Engineer: The site on Immunity protein 8 of a polymorphic toxin system mixes acidic side chains, polar loops and an exposed aromatic ring. How can a minibinder suit all three?

The target sequence is: MKVYKGDRTIDGVVVTVNDEPLPQRLDVKALSDDGFEWSFEGPASAQLSLAILVDHLGDEEKALRLYEPFMEEVVANFSNEWVLTSDDIDEAIDALSEGTS

The starting binder is: GKEVVMKKLEKKFKKLVKKGYLKVEFEPGGIEIQYSFDVFIHVSYSERKQRIKVVIRYGDDIYRYEFKENEDDEAVNVVKEFLKEIQ

Predicted starting complex, target first:
């Protein structure tokens, strides 16, 4: 069970998984070189979405298929502080995969 | 689609923004306006939802608005009125 957290601080954004820095995973796909963002759609929010999904799924090809809708439905709707668990991610993915349900 | 809607929005927002804003960027992913240290505005178009999305971050508060594709003037006006109120 993993817990992802984000906080927008005066010194910048902080994103962790189980209290450790979340890797950006530019090696999988370099969507943004400006770090992570959220609360709106954009390249930095897409990068965060990809990084979360790659870390959670351990499956880069699946993460690459899902990160855009995941950004639109989850990451773009975050508040300045947010917490996302592995179970939350599974529920979101199920909603996206069934798309129709 | 998205390119047409964003071009219209960019043209109108260029008329709204002034020198003195901390940062203004017009990018394919959206319009980013850092008005001041505590006021950030993002404007984009979601093709999947077919909506113009306006997000205004004011300190710890986030205000979100959606407009139809043909409501670009309304989207600009929401930002304009917000900036007028905080001056």
């Amino acid at each position: 069970m993993k817990v992802y957290k984000g906080d927008r601080t005066i010194d910048g954004v902080v994103v962790t998984v189980n209290d450790e820095p979340l890797p950006q995973r530019l090696d999988v796909k370099a969507l943004s070189d400006d770090g992570f963002e959220w609360s709106f759609e954009g390249p930095a929010s897409a990068q965060l979405s990809l990084a979360i999904l790659v870390d959670h799924l351990g499956d880069e090809e699946k993460a690459l298929r899902l990160y855009e809708p995941f950004m639109e439905e989850v990451v773009a709707n975050f508040s300045n502080e947010w917490v996302l668990t592995s179970d939350d991610i599974d529920e979101a993915i199920d909603a996206l995969s069934e798309g129709t349900s | 689609g998205k390119e047409v809607v964003m071009k219209k929005l960019e043209k109108k927002f260029k008329k709204l923004v002034k020198k003195g804003y901390l940062k203004v960027e017009f990018e394919p992913g959206g319009i980013e306006i850092q008005y001041s240290f505590d006021v950030f505005i993002h404007v984009s178009y979601s093709e999947r939802k077919q909506r113009i999305k306006v997000v205004i971050r004011y300190g710890d508060d986030i205000y979100r608005y959606e407009f139809k594709e043909n409501e670009d003037d309304e989207a600009v006006n929401v930002v304009k009125e917000f900036l007028k109120e905080i001056q």

Analyst: That depends on which side chain faces each feature. Every structure and binding effect here is computed, and none is measured.

Engineer: Does Glu25→Lys in the binder improve binding?

Analyst: No, it's predicted to be roughly neutral. Glu25, on strand 1, has no steady target contact. Lysine forms a salt bridge with target Asp34, but an exposed ion pair may add little. The starting design remains the current lead.

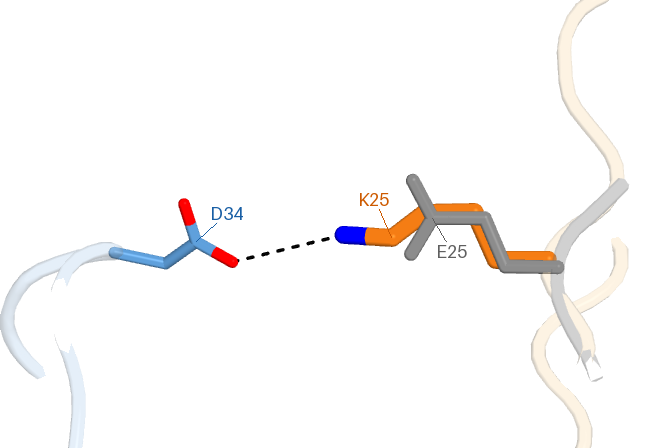
Glu25→Lys near target Asp34, with the old side chain gray, the new one orange and target residues blue. Dashes in these pictures mark polar contacts in a single prediction; a bond that most other predictions lack is treated as absent in the text.

Engineer: Can you tell me whether Ile62→Met with Arg64→Leu damages the interface?

Analyst: Yes, predicted binding suffers badly. On strand 5, Ile62 rests against target Ser79, while Arg64 lies against target Asn77 and hydrogen-bonds to the backbone of Ser39, Ala76 and Phe78. The variant has no reliable pose. Leucine cannot make those bonds, a plausible cause, though methionine may contribute.

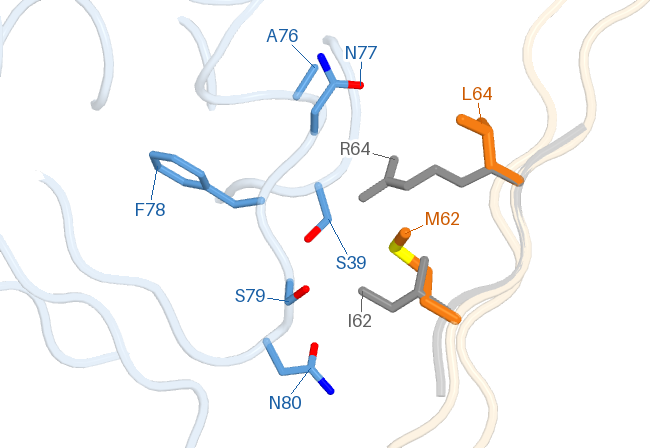
Arg64→Leu and Ile62→Met laid onto the earlier pose, beside target Ser39 and Ala76 through Asn80.

Engineer: Say we engineer in Phe40→Tyr and Asp60→Tyr. Gain, loss, or no real change?

Analyst: A predicted loss. Binder Phe40, on strand 3, packs against the target's own Phe40, and loop residue Asp60 grazes target Asn80. The variant's placement is uncertain, and this pair alone can't show which tyrosine is responsible.

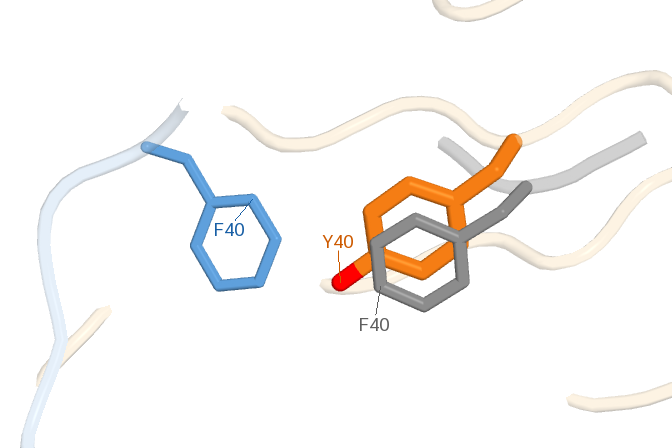
Binder Phe40→Tyr beside target Phe40.

Engineer: Does the variant with only Phe40→Tyr lose affinity?

Analyst: Yes, predicted affinity falls, again without a dependable pose. The added hydroxyl is enough to hurt, perhaps because it is crowded or lacks a partner where the rings meet.

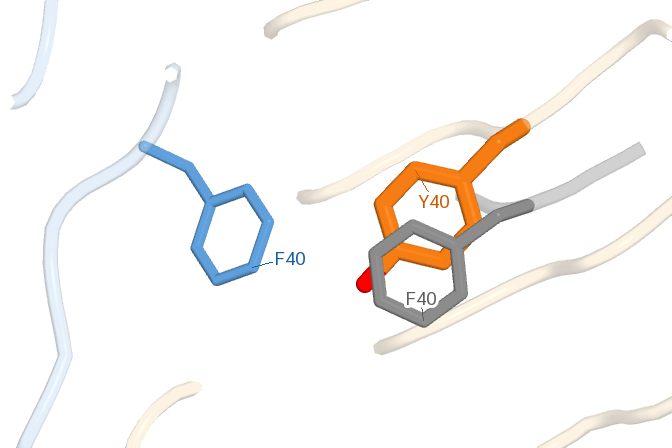
The lone Phe40→Tyr substitution beside target Phe40.

Engineer: Do Ser44→Glu and Ile62→Val improve binding?

Analyst: No, predicted binding is far worse, with no convincing pose. Ser44, on strand 3, sits at the edge of target Glu41, so a glutamate there could be repelled. Valine also offers target Ser79 less surface than isoleucine. Either could matter.

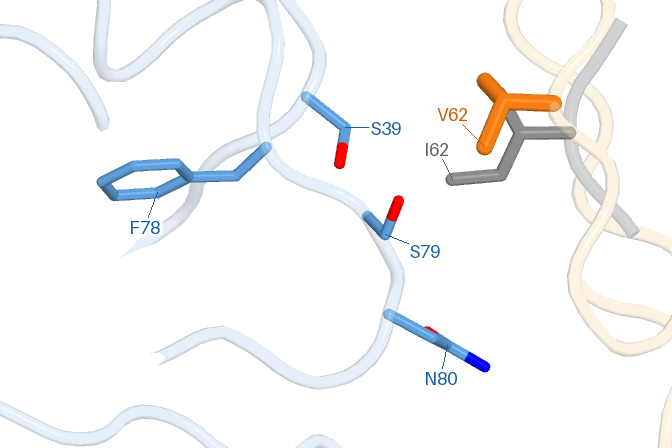
Ile62→Val beside target Ser39, Phe78, Ser79 and Asn80.

Engineer: Would Arg48→Ser with Arg57→Glu damage the interface?

Analyst: Yes, binding is expected to suffer. Loop residue Arg48 makes salt bridges with target Glu72 and Glu73, whereas serine manages a hydrogen bond to Glu72. Arg57, on strand 4, packs against target Arg8 despite their like charges, and glutamate only brushes it. Binder Phe40 also loses its packing, and His42 and Gly59 lose hydrogen bonds. Removing the apparent repulsion evidently doesn't cover these costs.

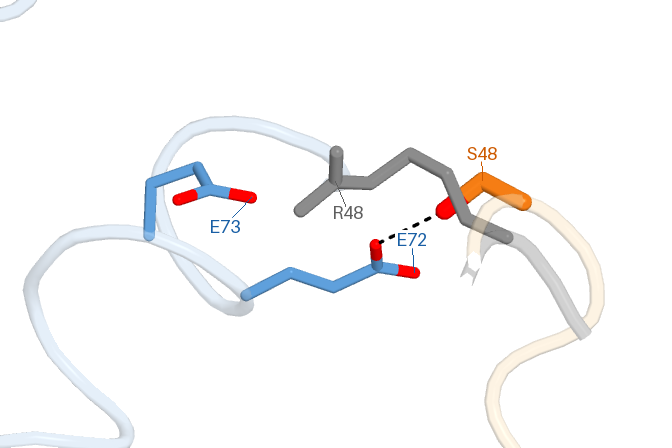
Arg48→Ser beside target Glu72 and Glu73.

Engineer: Say we combine Arg48→Glu and Arg64→Leu. Gain, loss, or no real change?

Analyst: A large predicted loss, with no trustworthy pose. Position 48 would bring a negative charge to target Glu72 and Glu73, and position 64 gives up its bonds to the target backbone. Both seem unfavorable, but their shares can't be separated.

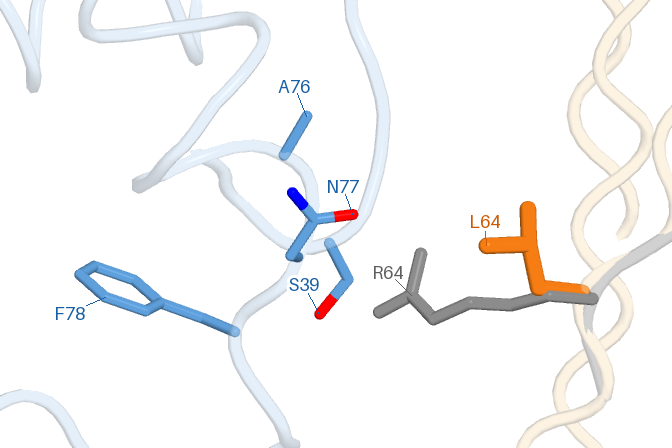
Arg64→Leu laid onto the earlier pose, beside target Ser39, Ala76, Asn77 and Phe78.

Engineer: Does the Ile62→Tyr variant lose affinity?

Analyst: No, it gains predicted affinity. Isoleucine touches only target Ser79. Tyrosine packs against Ser39, Ser79 and Asn80 and hydrogen-bonds to Ser39 and Asn80, while binder Asp60 gains its own bond to Asn80. A ring with a polar group seems to suit these polar loops. This becomes the current lead.

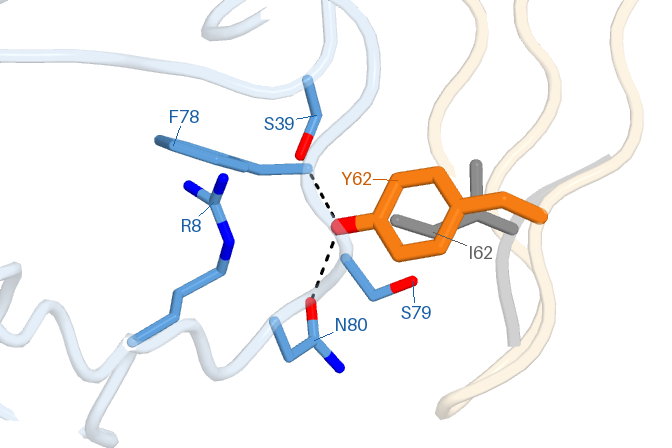
Ile62→Tyr beside target Arg8, Ser39, Phe78, Ser79 and Asn80.

Engineer: Do Gly30→Leu and His42→Tyr improve binding?

Analyst: Yes, in the prediction. Gly30, on strand 2, has no steady contact, but leucine reaches target Phe40 and Pro43. On strand 3, tyrosine keeps histidine's packing against target Phe40 while giving up its hydrogen bond to the Glu41 backbone. Binder Phe40 also loses its contact. Better coverage of the nonpolar patch may outweigh these losses, though neither substitution can take sole credit. Both join the current lead.

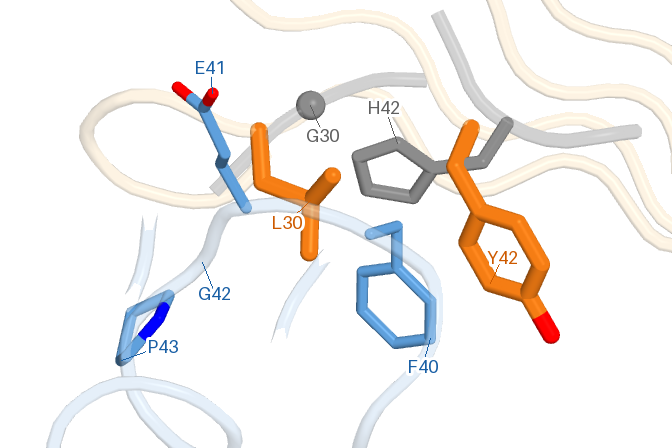
Gly30→Leu and His42→Tyr beside target Phe40, Glu41, Gly42 and Pro43.

Engineer: Can you tell whether Lys49→Arg with Tyr62→His damages the interface?

Analyst: No, the pair likely benefits predicted binding. Loop residue Lys49 forms a salt bridge with target Glu73, while arginine only skims Glu72 and Glu73. Tyr62 in the current lead hydrogen-bonds to target Arg8, Ser39 and Asn80. Histidine keeps just the Ser39 bond and packs against Ser39 and Ser79, and binder Arg57 regains packing against Arg8. These contacts don't readily explain the gain. Both substitutions are carried forward.

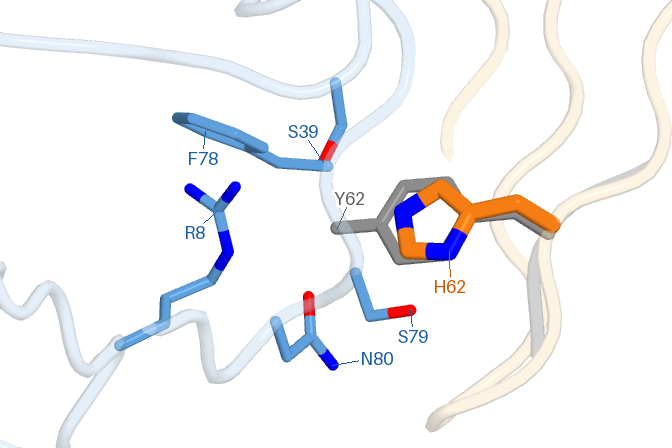
Tyr62→His beside target Arg8, Ser39, Phe78, Ser79 and Asn80.

Engineer: Say we introduce Arg51→Val and His62→Ile. Gain, loss, or no real change?

Analyst: A modelled loss. Position 51, on strand 4, makes no steady target contact either way. Isoleucine keeps target Ser79 but loses Ser39. Binder Asp60 also loses its bond to target Asn80, and Arg48 its packing against target Pro69. That fits the earlier preference for a polar ring at 62, although valine could act indirectly.

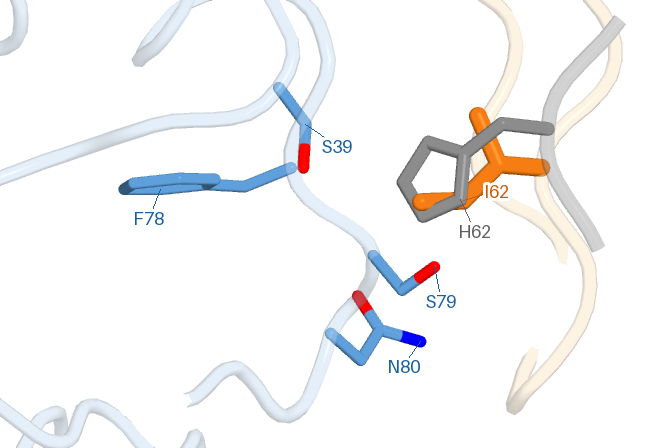
His62→Ile beside target Ser39, Phe78, Ser79 and Asn80.

Engineer: Does the Tyr42→Val variant lose affinity?

Analyst: Yes, computed affinity drops. Valine still touches target Phe40, and binder Phe40 regains contact with it, but Leu30 loses both target Phe40 and Pro43. Tyrosine may therefore help hold Leu30 against the patch.

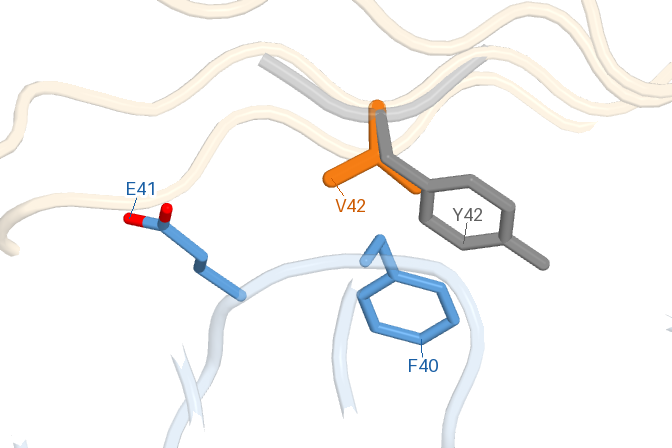
Tyr42→Val beside target Phe40 and Glu41.

Engineer: Do Tyr42→Phe and Ser44→Leu improve binding?

Analyst: No, they make predicted binding worse. Phenylalanine still meets target Phe40, leucine now presses against target Glu41, and Arg48 adds packing against target Glu72. However, Leu30 loses target Pro43. The missing hydroxyl may matter, or a greasy side chain may be a poor neighbor for Glu41.

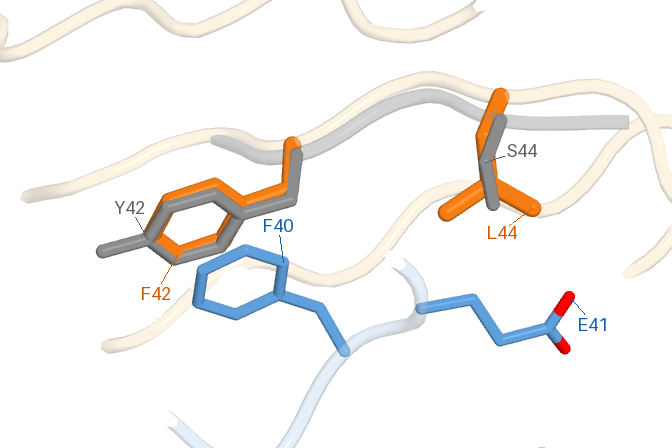
Tyr42→Phe and Ser44→Leu beside target Phe40 and Glu41.

Engineer: Would Tyr42→Leu with Ser44→Gly damage the interface?

Analyst: Yes, predicted binding suffers severely, and no pose is reliable. Leucine removes the ring facing target Phe40. Glycine removes serine's light touch on target Glu41 and may loosen strand 3, since glycine generally destabilizes sheets.

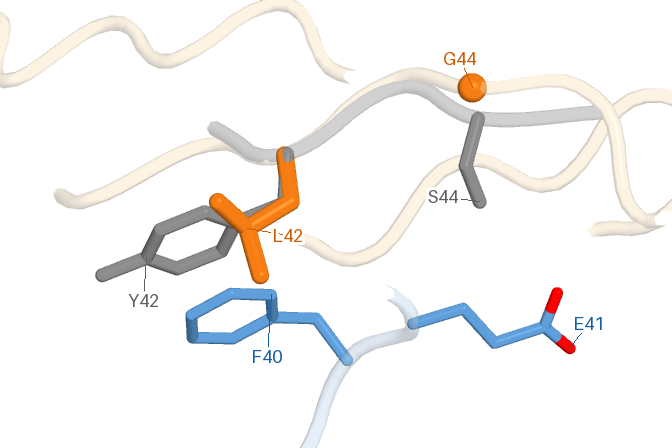
Tyr42→Leu and Ser44→Gly laid onto the earlier pose, beside target Phe40 and Glu41.

Engineer: Say we put in Arg48→Tyr and Lys53→Glu. Gain, loss, or no real change?

Analyst: A large predicted loss, with no clear placement on the target. In the current lead, Arg48 rests on target Pro69 and pairs with Glu72 and Glu73, while Lys53, on strand 4, pairs with target Glu41. The variant removes both positive charges and points an acid toward Glu41, probably spoiling the charge match.

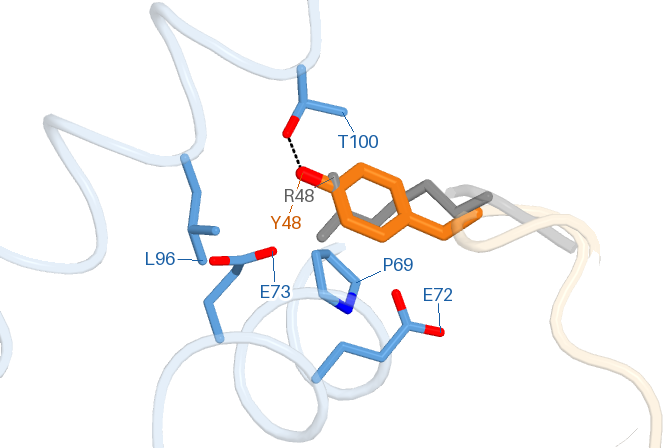
Arg48→Tyr with target Pro69, Glu72, Glu73, Leu96 and Thr100.

Engineer: Does the variant with Tyr42→Phe and Arg64→Leu lose affinity?

Analyst: Yes, predicted affinity falls sharply. Phenylalanine stays on target Phe40, but Leu64 only grazes target Ala76 and Asn77, without arginine's backbone bonds. Leu30 loses target Pro43, and Gly59 and Asp60 lose their bonds to target Asn80. New links from Arg49 to target Glu41 and Lys53 to target Asn77 don't compensate. Every variant containing Arg64→Leu fares far worse, which implicates it, though it never appears alone.

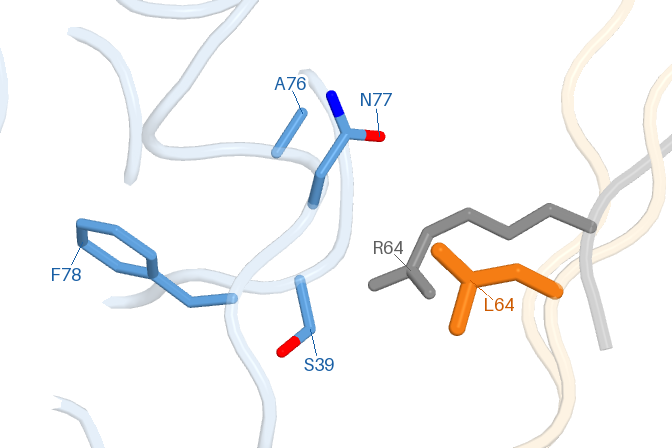
Arg64→Leu beside target Ser39, Ala76, Asn77 and Phe78.

Engineer: Which design is best overall?

Analyst: The current lead, carrying Gly30→Leu, His42→Tyr, Lys49→Arg and Ile62→His. Its predicted binding is far better than the starting design's, and its interface is modelled with confidence.

Its sequence is: GKEVVMKKLEKKFKKLVKKGYLKVEFEPGLIEIQYSFDVFIYVSYSERRQRIKVVIRYGDDHYRYEFKENEDDEAVNVVKEFLKEIQ

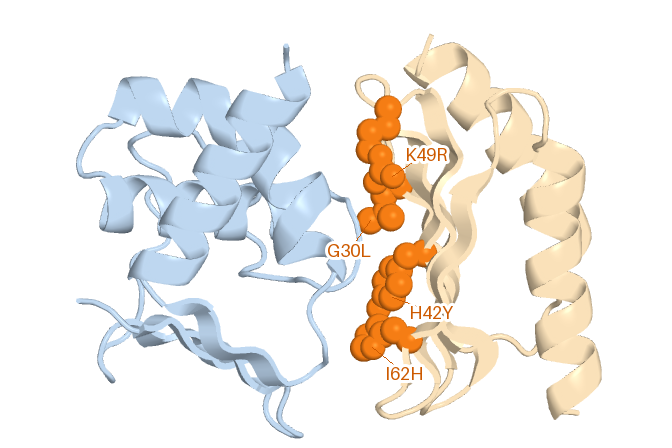
The final complex, with the target pale blue, the binder pale orange and side chains that differ from the start as orange spheres.

Engineer: So what does this target want from a binder?

Analyst: The predictions favor nonpolar cover for target Phe40 and Pro43, supplied by binder Leu30 and Tyr42, with Val55 also against Phe40. They favor positive side chains at binder 48 and 53, facing target Glu72, Glu73 and Glu41, while binder Ser46 adds a hydrogen bond to Glu72. For the polar loops, they favor Arg64 bonding to the target backbone and a polar ring, histidine or tyrosine, at 62. Binder Gly59 and Asp60 hold target Asn80.

They disfavor tyrosine at binder 40 in the starting design, and valine at 42. On the evidence of paired substitutions, they also argue against leucine at 64, acids at 44, 48 or 53, and replacing the small, polar Ser44 with leucine or glycine.